Target, a nuclear transport factor 2 family protein from Pseudonocardiaceae: MHPYAAGIAAHDIERTIGMLAPDVVLHSPILASYRFRGAPDVASVLSAAAAVVHEPEVVADFGDDDRRLVGIRATVGARPIEITHLLRLDESDQVSEIRLFVRPLPGLAALLAGLGPRLAARHSWARATITRFATRPIAAIAPFYDRVATRLVTR

Starting design, an 87-residue minibinder: RRRREREARREVREIEREADRRYRRLRREFWREYRRLRRRLRDGGGDGDADRRFRRELVRAFARFVAKFVKLYARFFRRVLRVLAAA

Structure prediction before any mutation:
């Protein structure tokens, strides 16, 4: 098991953060254009995610010296999620790029609602409050949309 | 300054609790209607008309839920923004 994945599985986010290259870039599963850059910022995001994501289980861990794919099954609140980390490794075996993918939609929305305010709180309580309220409609509607869409697009 | 922040936090919590109560009511209304529609579908014996009626009514229930939630939530969010601006 790659050390990045082992840290997640053991609830030891410091181990996972220790793998980050100084110039690491993280691509959010939510924000289309924004990239988190630099080990301190990316570590902050991963730490906030660790506070929200519960009972992580590594269900995939494969790749080569260059790229790694780590699949995680977990929950956010009562919502099951699957998170995939597509990693690029540098010559020093540090993680230089992380691309995150999350399913299903209700779980992703719950993750947004938990993570967004935590990241905004780094700046101020007011910003965290605005973010909490701004993300709530997505988290509130997504489970109902999922049920309805299922009935519409399947038999 | 700290007093103002504590008061603002208290006001936001009150708004949030009220919003949560109203949301839970809307949630219960939707699931109650959903279960009612599911029972009708079962009782319809699986014919094509029953299935079409179920899907139509489900979309209507979802549209009502979304409309009520958005209207309600816009009001609560505007209240929160006013509290934050005053602090």
């Amino acid at each position: 098991m790659h050390p990045y994945a082992a840290g997640i599985a053991a609830h030891d986010i410091e181990r996972t953060i220790g793998m980050l290259a100084p110039d690491v870039v993280l691509h959010s599963p939510i924000l289309a254009s924004y990239r988190f850059r630099g080990a301190p910022d990316v570590a902050s995001v991963l730490s906030a995610a660790a506070a929200v994501v519960h009972e992580p289980e590594v269900v995939a861990d494969f790749g080569d010296d260059d790229r790694r794919l780590v699949g995680i099954r977990a929950t956010v609140g009562a919502r099951p999620i699957e998170i995939t980390h597509l990693l690029r490794l540098d010559e020093s075996d540090q993680v230089s790029e992380i691309r995150l993918f999350v399913r299903p939609l209700p779980g992703l929305a719950a993750l947004l609602a938990g993570l967004g305010p935590r990241l905004a709180a780094r700046h101020s309580w007011a910003r965290a409050t605005i973010t909490r309220f701004a993300t709530r409609p997505i988290a509130a509607i997504a489970p109902f949309y999922d049920r309805v869409a299922t009935r519409l697009v399947t038999r | 300054r700290r007093r103002r922040e504590r008061e603002a936090r208290r006001e936001v919590r009150e708004i949030e609790r009220e919003a949560d109560r109203r949301y839970r009511r809307l949630r219960r209304e939707f699931w109650r209607e959903y279960r009612r529609l599911r029972r009708r579908l079962r009782d319809g014996g699986g014919d094509g008309d029953a299935d079409r009626r179920f899907r139509r009514e489900l979309v209507r229930a979802f549209a009502r839920f979304v409309a009520k939630f958005v209207k309600l939530y816009a009001r609560f969010f505007r209240r929160v923004l006013r509290v934050l601006a005053a602090a």

The site was a helical stretch of the target from Trp125 to Leu152. It presented hydrophobic side chains, including Ile130, Phe133, Ile141, Phe144 and Val148, interspersed with Arg132, Arg136, Arg147 and Arg151. The binder lay along it with two helices, the first offering a mix of charged and aromatic residues and the second mainly hydrophobic ones. Below, residues numbered 125 or higher belong to the target and all others to the binder.

All structures and outcomes here came from computed predictions, with no measurement of affinity. Each mutant was made from, and compared with, the best design up to that point, called the reference.

Y23L/F62I gave a predicted loss against the starting design. Tyr23, in the first helix, had rested on target Ala140, while Phe62, in the second, had reached Ile141, Phe144, Tyr145 and Val148. Smaller aliphatic side chains may have filled these spaces less well, but the mutant could not be placed reliably on the target.

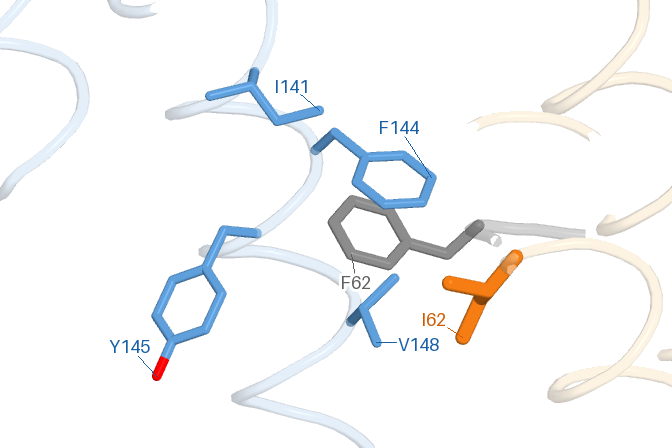
F62I beside target Ile141, Phe144, Tyr145 and Val148, with the old side chain gray, the new one orange and target residues blue. Throughout, dashed lines are the polar contacts of just the one model drawn; only those that persist from model to model count as bonds in the text.

For R27H/F30D, the predicted effect was neutral, and the reference stood. Both positions had touched target Phe144. His27 made no consistent contact, whereas Asp30 stayed against the ring and formed a salt bridge with Arg147. The new charge pair may have been offset by lost packing, including that of Trp31 on Phe144.

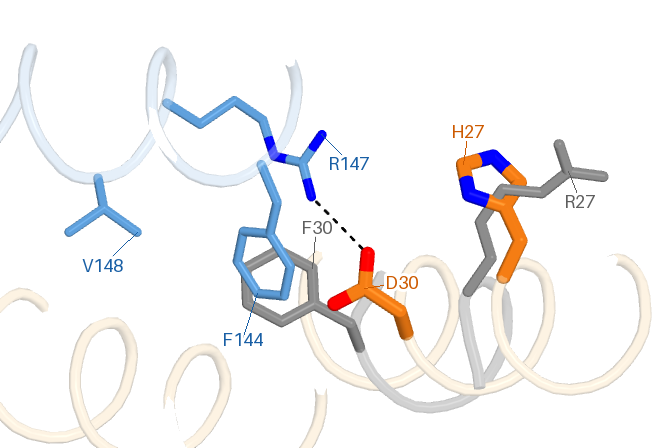
F30D and R27H with target Phe144, Arg147 and Val148.

E16I/D51L was strongly disfavored by the calculation and yielded no dependable model of the complex. Glu16 had paired with target Arg132 and lain against Phe133, while Asp51 had only grazed Arg155. Removing the Glu16 salt bridge was the likelier cause, although neither swap was tested alone.

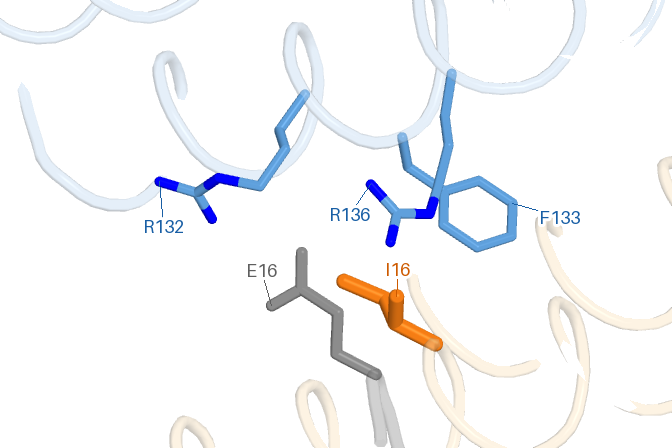
E16I near target Arg132, Phe133 and Arg136.

F54L/L58I/L84F was predicted to be highly damaging. Phe54 and Leu58 had packed against target Arg151, Leu58 also against Val148, and Leu84 against Trp125, Ala126 and Ile130. All three stayed hydrophobic, suggesting that shape mattered at one or both ends of the second helix, but the binding mode was too uncertain to show where.

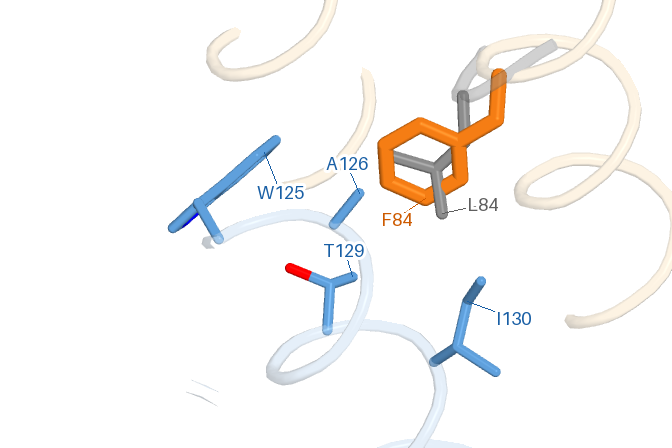
L84F with target Trp125, Ala126, Thr129 and Ile130.

W31E/F65Y produced a predicted gain and became the reference. Trp31 had leaned on target Phe144 and Arg147; Glu31 kept the first contact and turned the second into a salt bridge. Tyr65 preserved the packing of Phe65 on Ile141 and Phe144 and added a hydrogen bond to the Ala140 backbone. Either polar interaction could have contributed. Tyr23, meanwhile, shifted from Ala140 to Arg136.

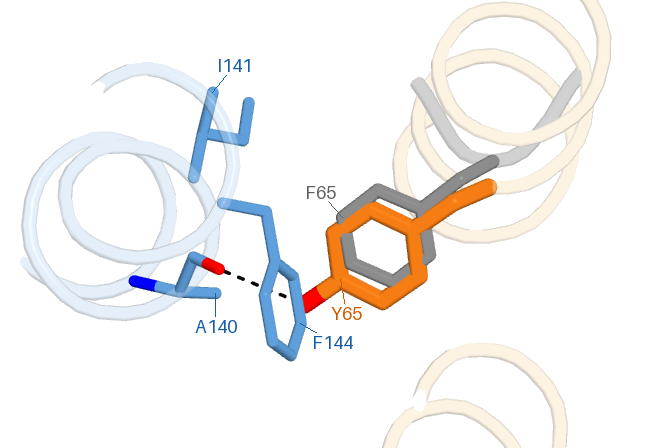
F65Y against target Ala140, Ile141 and Phe144.

F69W/V80D brought a large predicted loss, with no trustworthy placement on the target. Phe69 had covered Arg136, Pro137 and Ala140, and Val80 had touched Phe133. Tryptophan may have been too bulky, and aspartate would have been costly to bury against an aromatic ring.

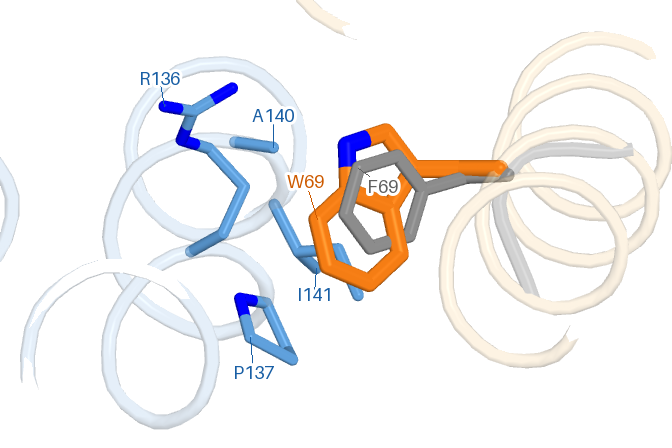
F69W, overlaid on the earlier design's pose, with target Arg136, Pro137, Ala140 and Ile141.

R9Q/R27M was predicted to be tolerated, without improving on the reference, and was not kept. Gln9 lay against target Trp125 and Met27 against Phe144, as the arginines had. These contacts apparently did not require a positive charge.

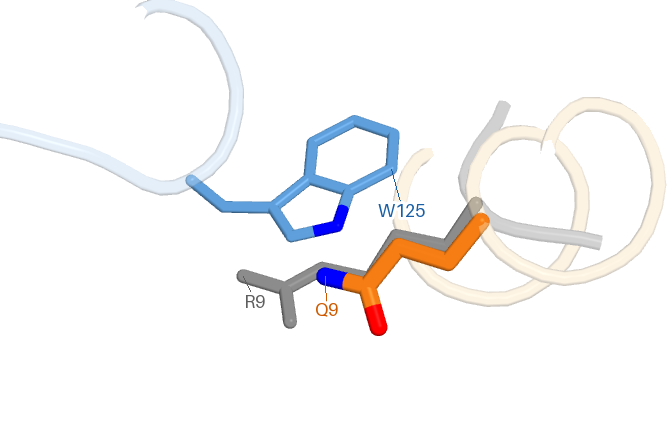
R9Q next to target Trp125.

The predicted effect of E31W/L58Y/F62V was negative. Restoring Trp31 removed the salt bridge to target Arg147. Tyr58 kept the leucine's contacts with Val148 and Arg151, but Val62 reached only Phe144 and Val148, giving up Ile141 and Tyr145. The Asp20 salt bridge to Arg136 and the Tyr65 hydrogen bond also disappeared. As with F62I, the result was consistent with a need for a large side chain at position 62.

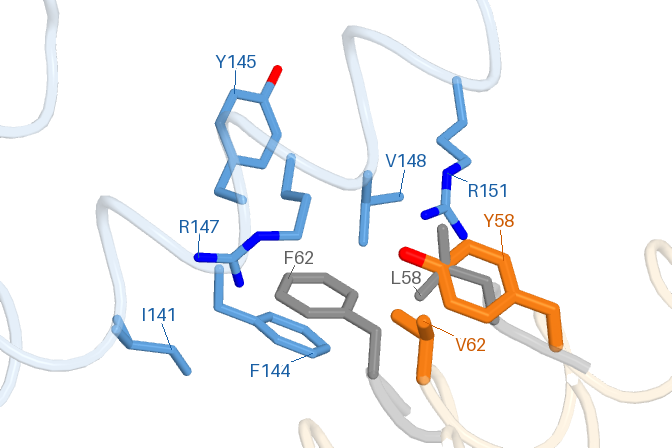
F62V and L58Y among target Ile141, Phe144, Tyr145, Arg147, Val148 and Arg151.

R9Q/Y23D/L84I was disfavored by the calculation. Gln9 stayed on target Trp125, Asp23 replaced the tyrosine's packing on Arg136 with a salt bridge, and Ile84 added Thr129 to the leucine's contacts with Trp125 and Ile130. However, Tyr65 lost its hydrogen bond, Val66 left Ile141 and Phe69 left Arg136. Removing the Tyr23 ring may have loosened the middle of the interface.

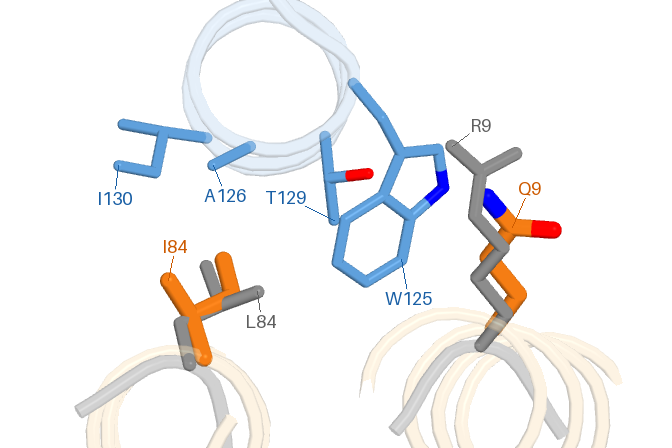
L84I and R9Q with target Trp125, Ala126, Thr129 and Ile130.

R38E/L84I was predicted to be advantageous and was adopted as the reference. Arg38 had sat close to target Arg151, and glutamate converted this like-charge pairing into a salt bridge. Ile84 again reached Thr129, and Leu81 again came against Ile130. Charge reversal offered a ready explanation, though its share could not be separated. The return of L84I here also pointed to Y23D as the liability in the preceding mutant.

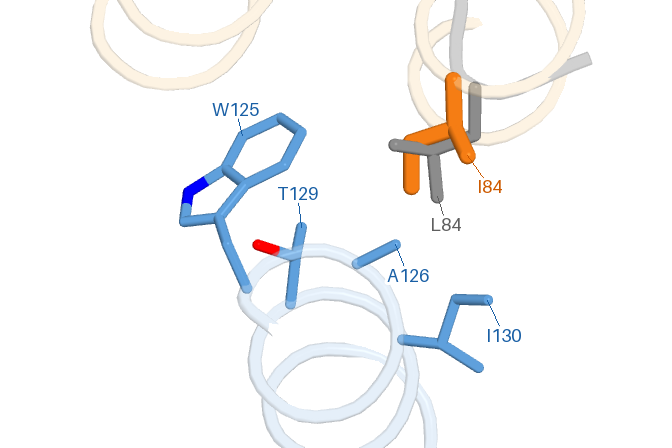
L84I beside target Trp125, Ala126, Thr129 and Ile130.

R9M/Y73M resulted in a predicted loss. Met9 maintained the contact with target Trp125. Tyr73 had donated a hydrogen bond to the Phe133 backbone and packed on Phe133, Arg136 and Pro137, whereas Met73 touched only Ala134 and Pro137. The missing side-chain donor probably mattered, and a new salt bridge from Glu16 to Arg136 did not compensate.

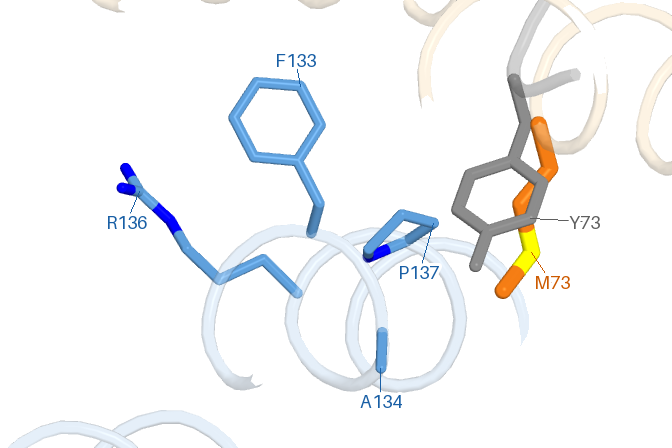
Y73M with target Phe133, Ala134, Arg136 and Pro137.

R9Q/R27M, applied to the updated reference, had essentially no predicted effect and was set aside. Gln9 remained on target Trp125, and Met27 touched Ala140 as well as Phe144, with no evident benefit from the extra contact.

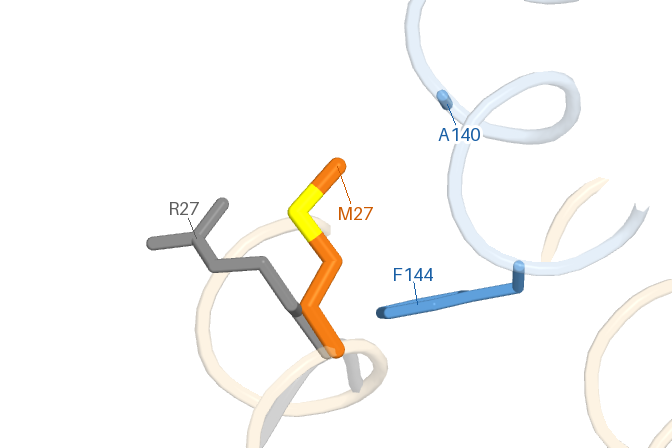
R27M near target Ala140 and Phe144.

Y34L/V80I was predicted to be damaging. Tyr34 had lain along target Arg147 and hydrogen-bonded to Arg151; leucine, shorter and without a hydroxyl, merely brushed Phe144 and Arg147. Ile80 kept the valine's contact with Phe133, although Ile84 lost Trp125. The tyrosine's interactions seemed the more substantial loss.

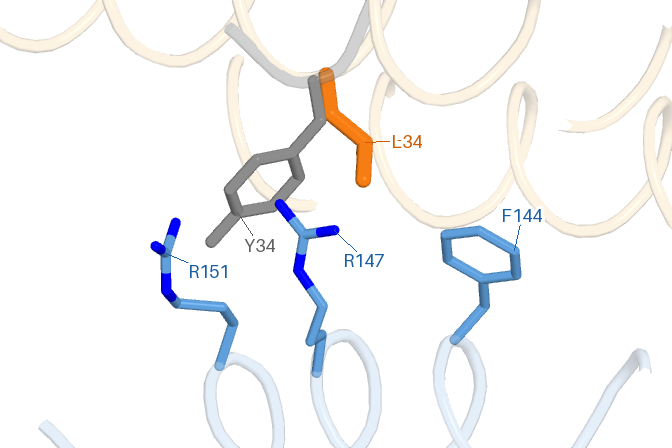
Y34L with target Phe144, Arg147 and Arg151.

For E38D/L81Q, the predicted effect was negative. The shorter Asp38 still paired with target Arg151, but Gln81 did not sustain the leucine's contact with Ile130, and Tyr73 lost its hydrogen bond to Phe133. A polar side chain probably suited the surface around Ile130 poorly, though a cost from shortening the acid could not be excluded.

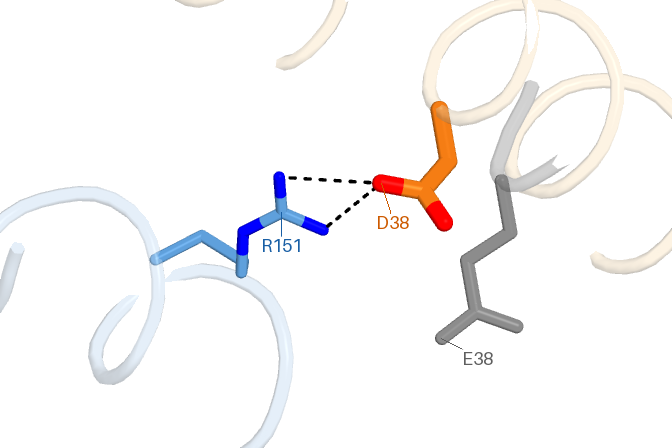
E38D opposite target Arg151.

Y65L/F69Y/Y73H was favored by the calculation and became the reference. Leu65 kept target Phe144 but gave up Ile141 and the hydrogen bond to the Ala140 backbone, which Tyr23 now supplied. Tyr69 covered Pro137 and Ala140, exchanging Arg136 for Ile141. Unlike methionine, His73 preserved both the tyrosine's packing and its hydrogen bond to the Phe133 backbone. Glu16 also gained a salt bridge to Arg136. The benefit may have come from this joint rearrangement and could not be assigned to one swap.

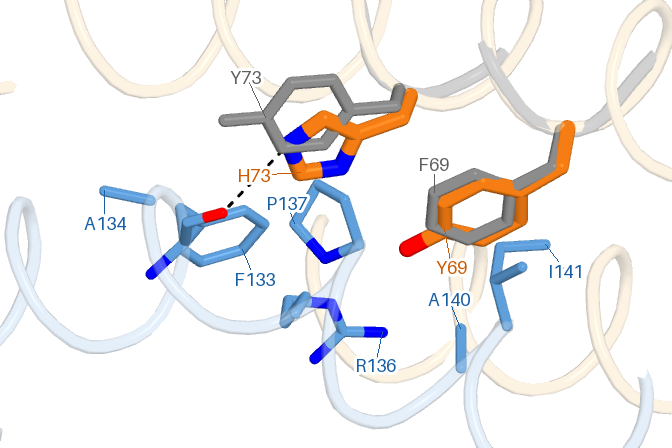
Y73H and F69Y along target Phe133, Ala134, Arg136, Pro137, Ala140 and Ile141.

R9Q/F76H was predicted to be neutral, leaving the reference in place. Gln9 kept its contact with target Trp125, and neither phenylalanine nor histidine at position 76 engaged the target consistently.

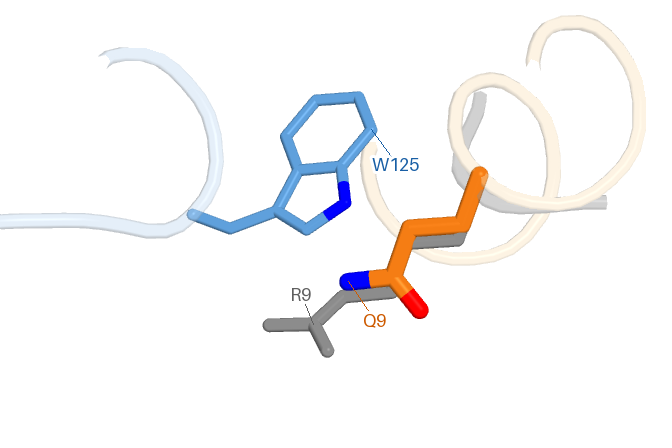
R9Q against target Trp125.

The best design overall was thus the Y65L/F69Y/Y73H mutant, which differed from the start by W31E/R38E/F65L/F69Y/Y73H/L84I. It showed a large predicted gain over the starting design, and its interface was modelled with confidence.

Final sequence: RRRREREARREVREIEREADRRYRRLRREFEREYRRLERRLRDGGGDGDADRRFRRELVRAFARLVAKYVKLHARFFRRVLRVIAAA

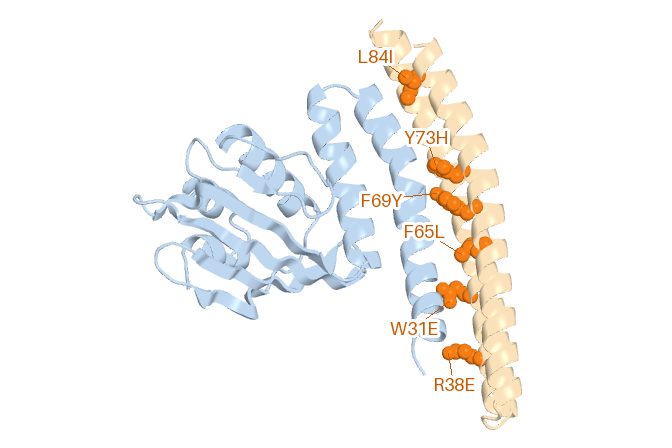
The final complex, with the target pale blue, the binder pale orange and side chains that differ from the start as orange spheres.

Taken together, the predictions favored a binder whose first helix met the target's arginines with acids: Glu16 and Asp20 facing Arg132 and Arg136, Glu31 facing Arg147, and Glu38 facing Arg151. Tyrosines at 23 and 34 combined packing with hydrogen bonds. On the second helix, the calculation favored a large aromatic at 62 for the patch formed by Ile141, Phe144, Tyr145 and Val148, phenylalanine or tyrosine at 69 over Pro137, and a ring at 73 able to donate a hydrogen bond to the Phe133 backbone. Aliphatic Val80, Leu81 and Ile84 suited the stretch from Trp125 to Phe133, while positions 9, 27 and 76 appeared permissive.

The predictions argued against shrinking residues 23, 34 or 62, removing the acid at 16 or the donor at 73, placing larger aromatics at 69 or 84, and putting polar groups at 80 or 81. Because these swaps were all tested in combination, each remained an inference. An added salt bridge did not by itself ensure a predicted gain, as the mutants carrying Asp23 and Asp30 showed, and acids appeared most useful where the surrounding packing was largely preserved.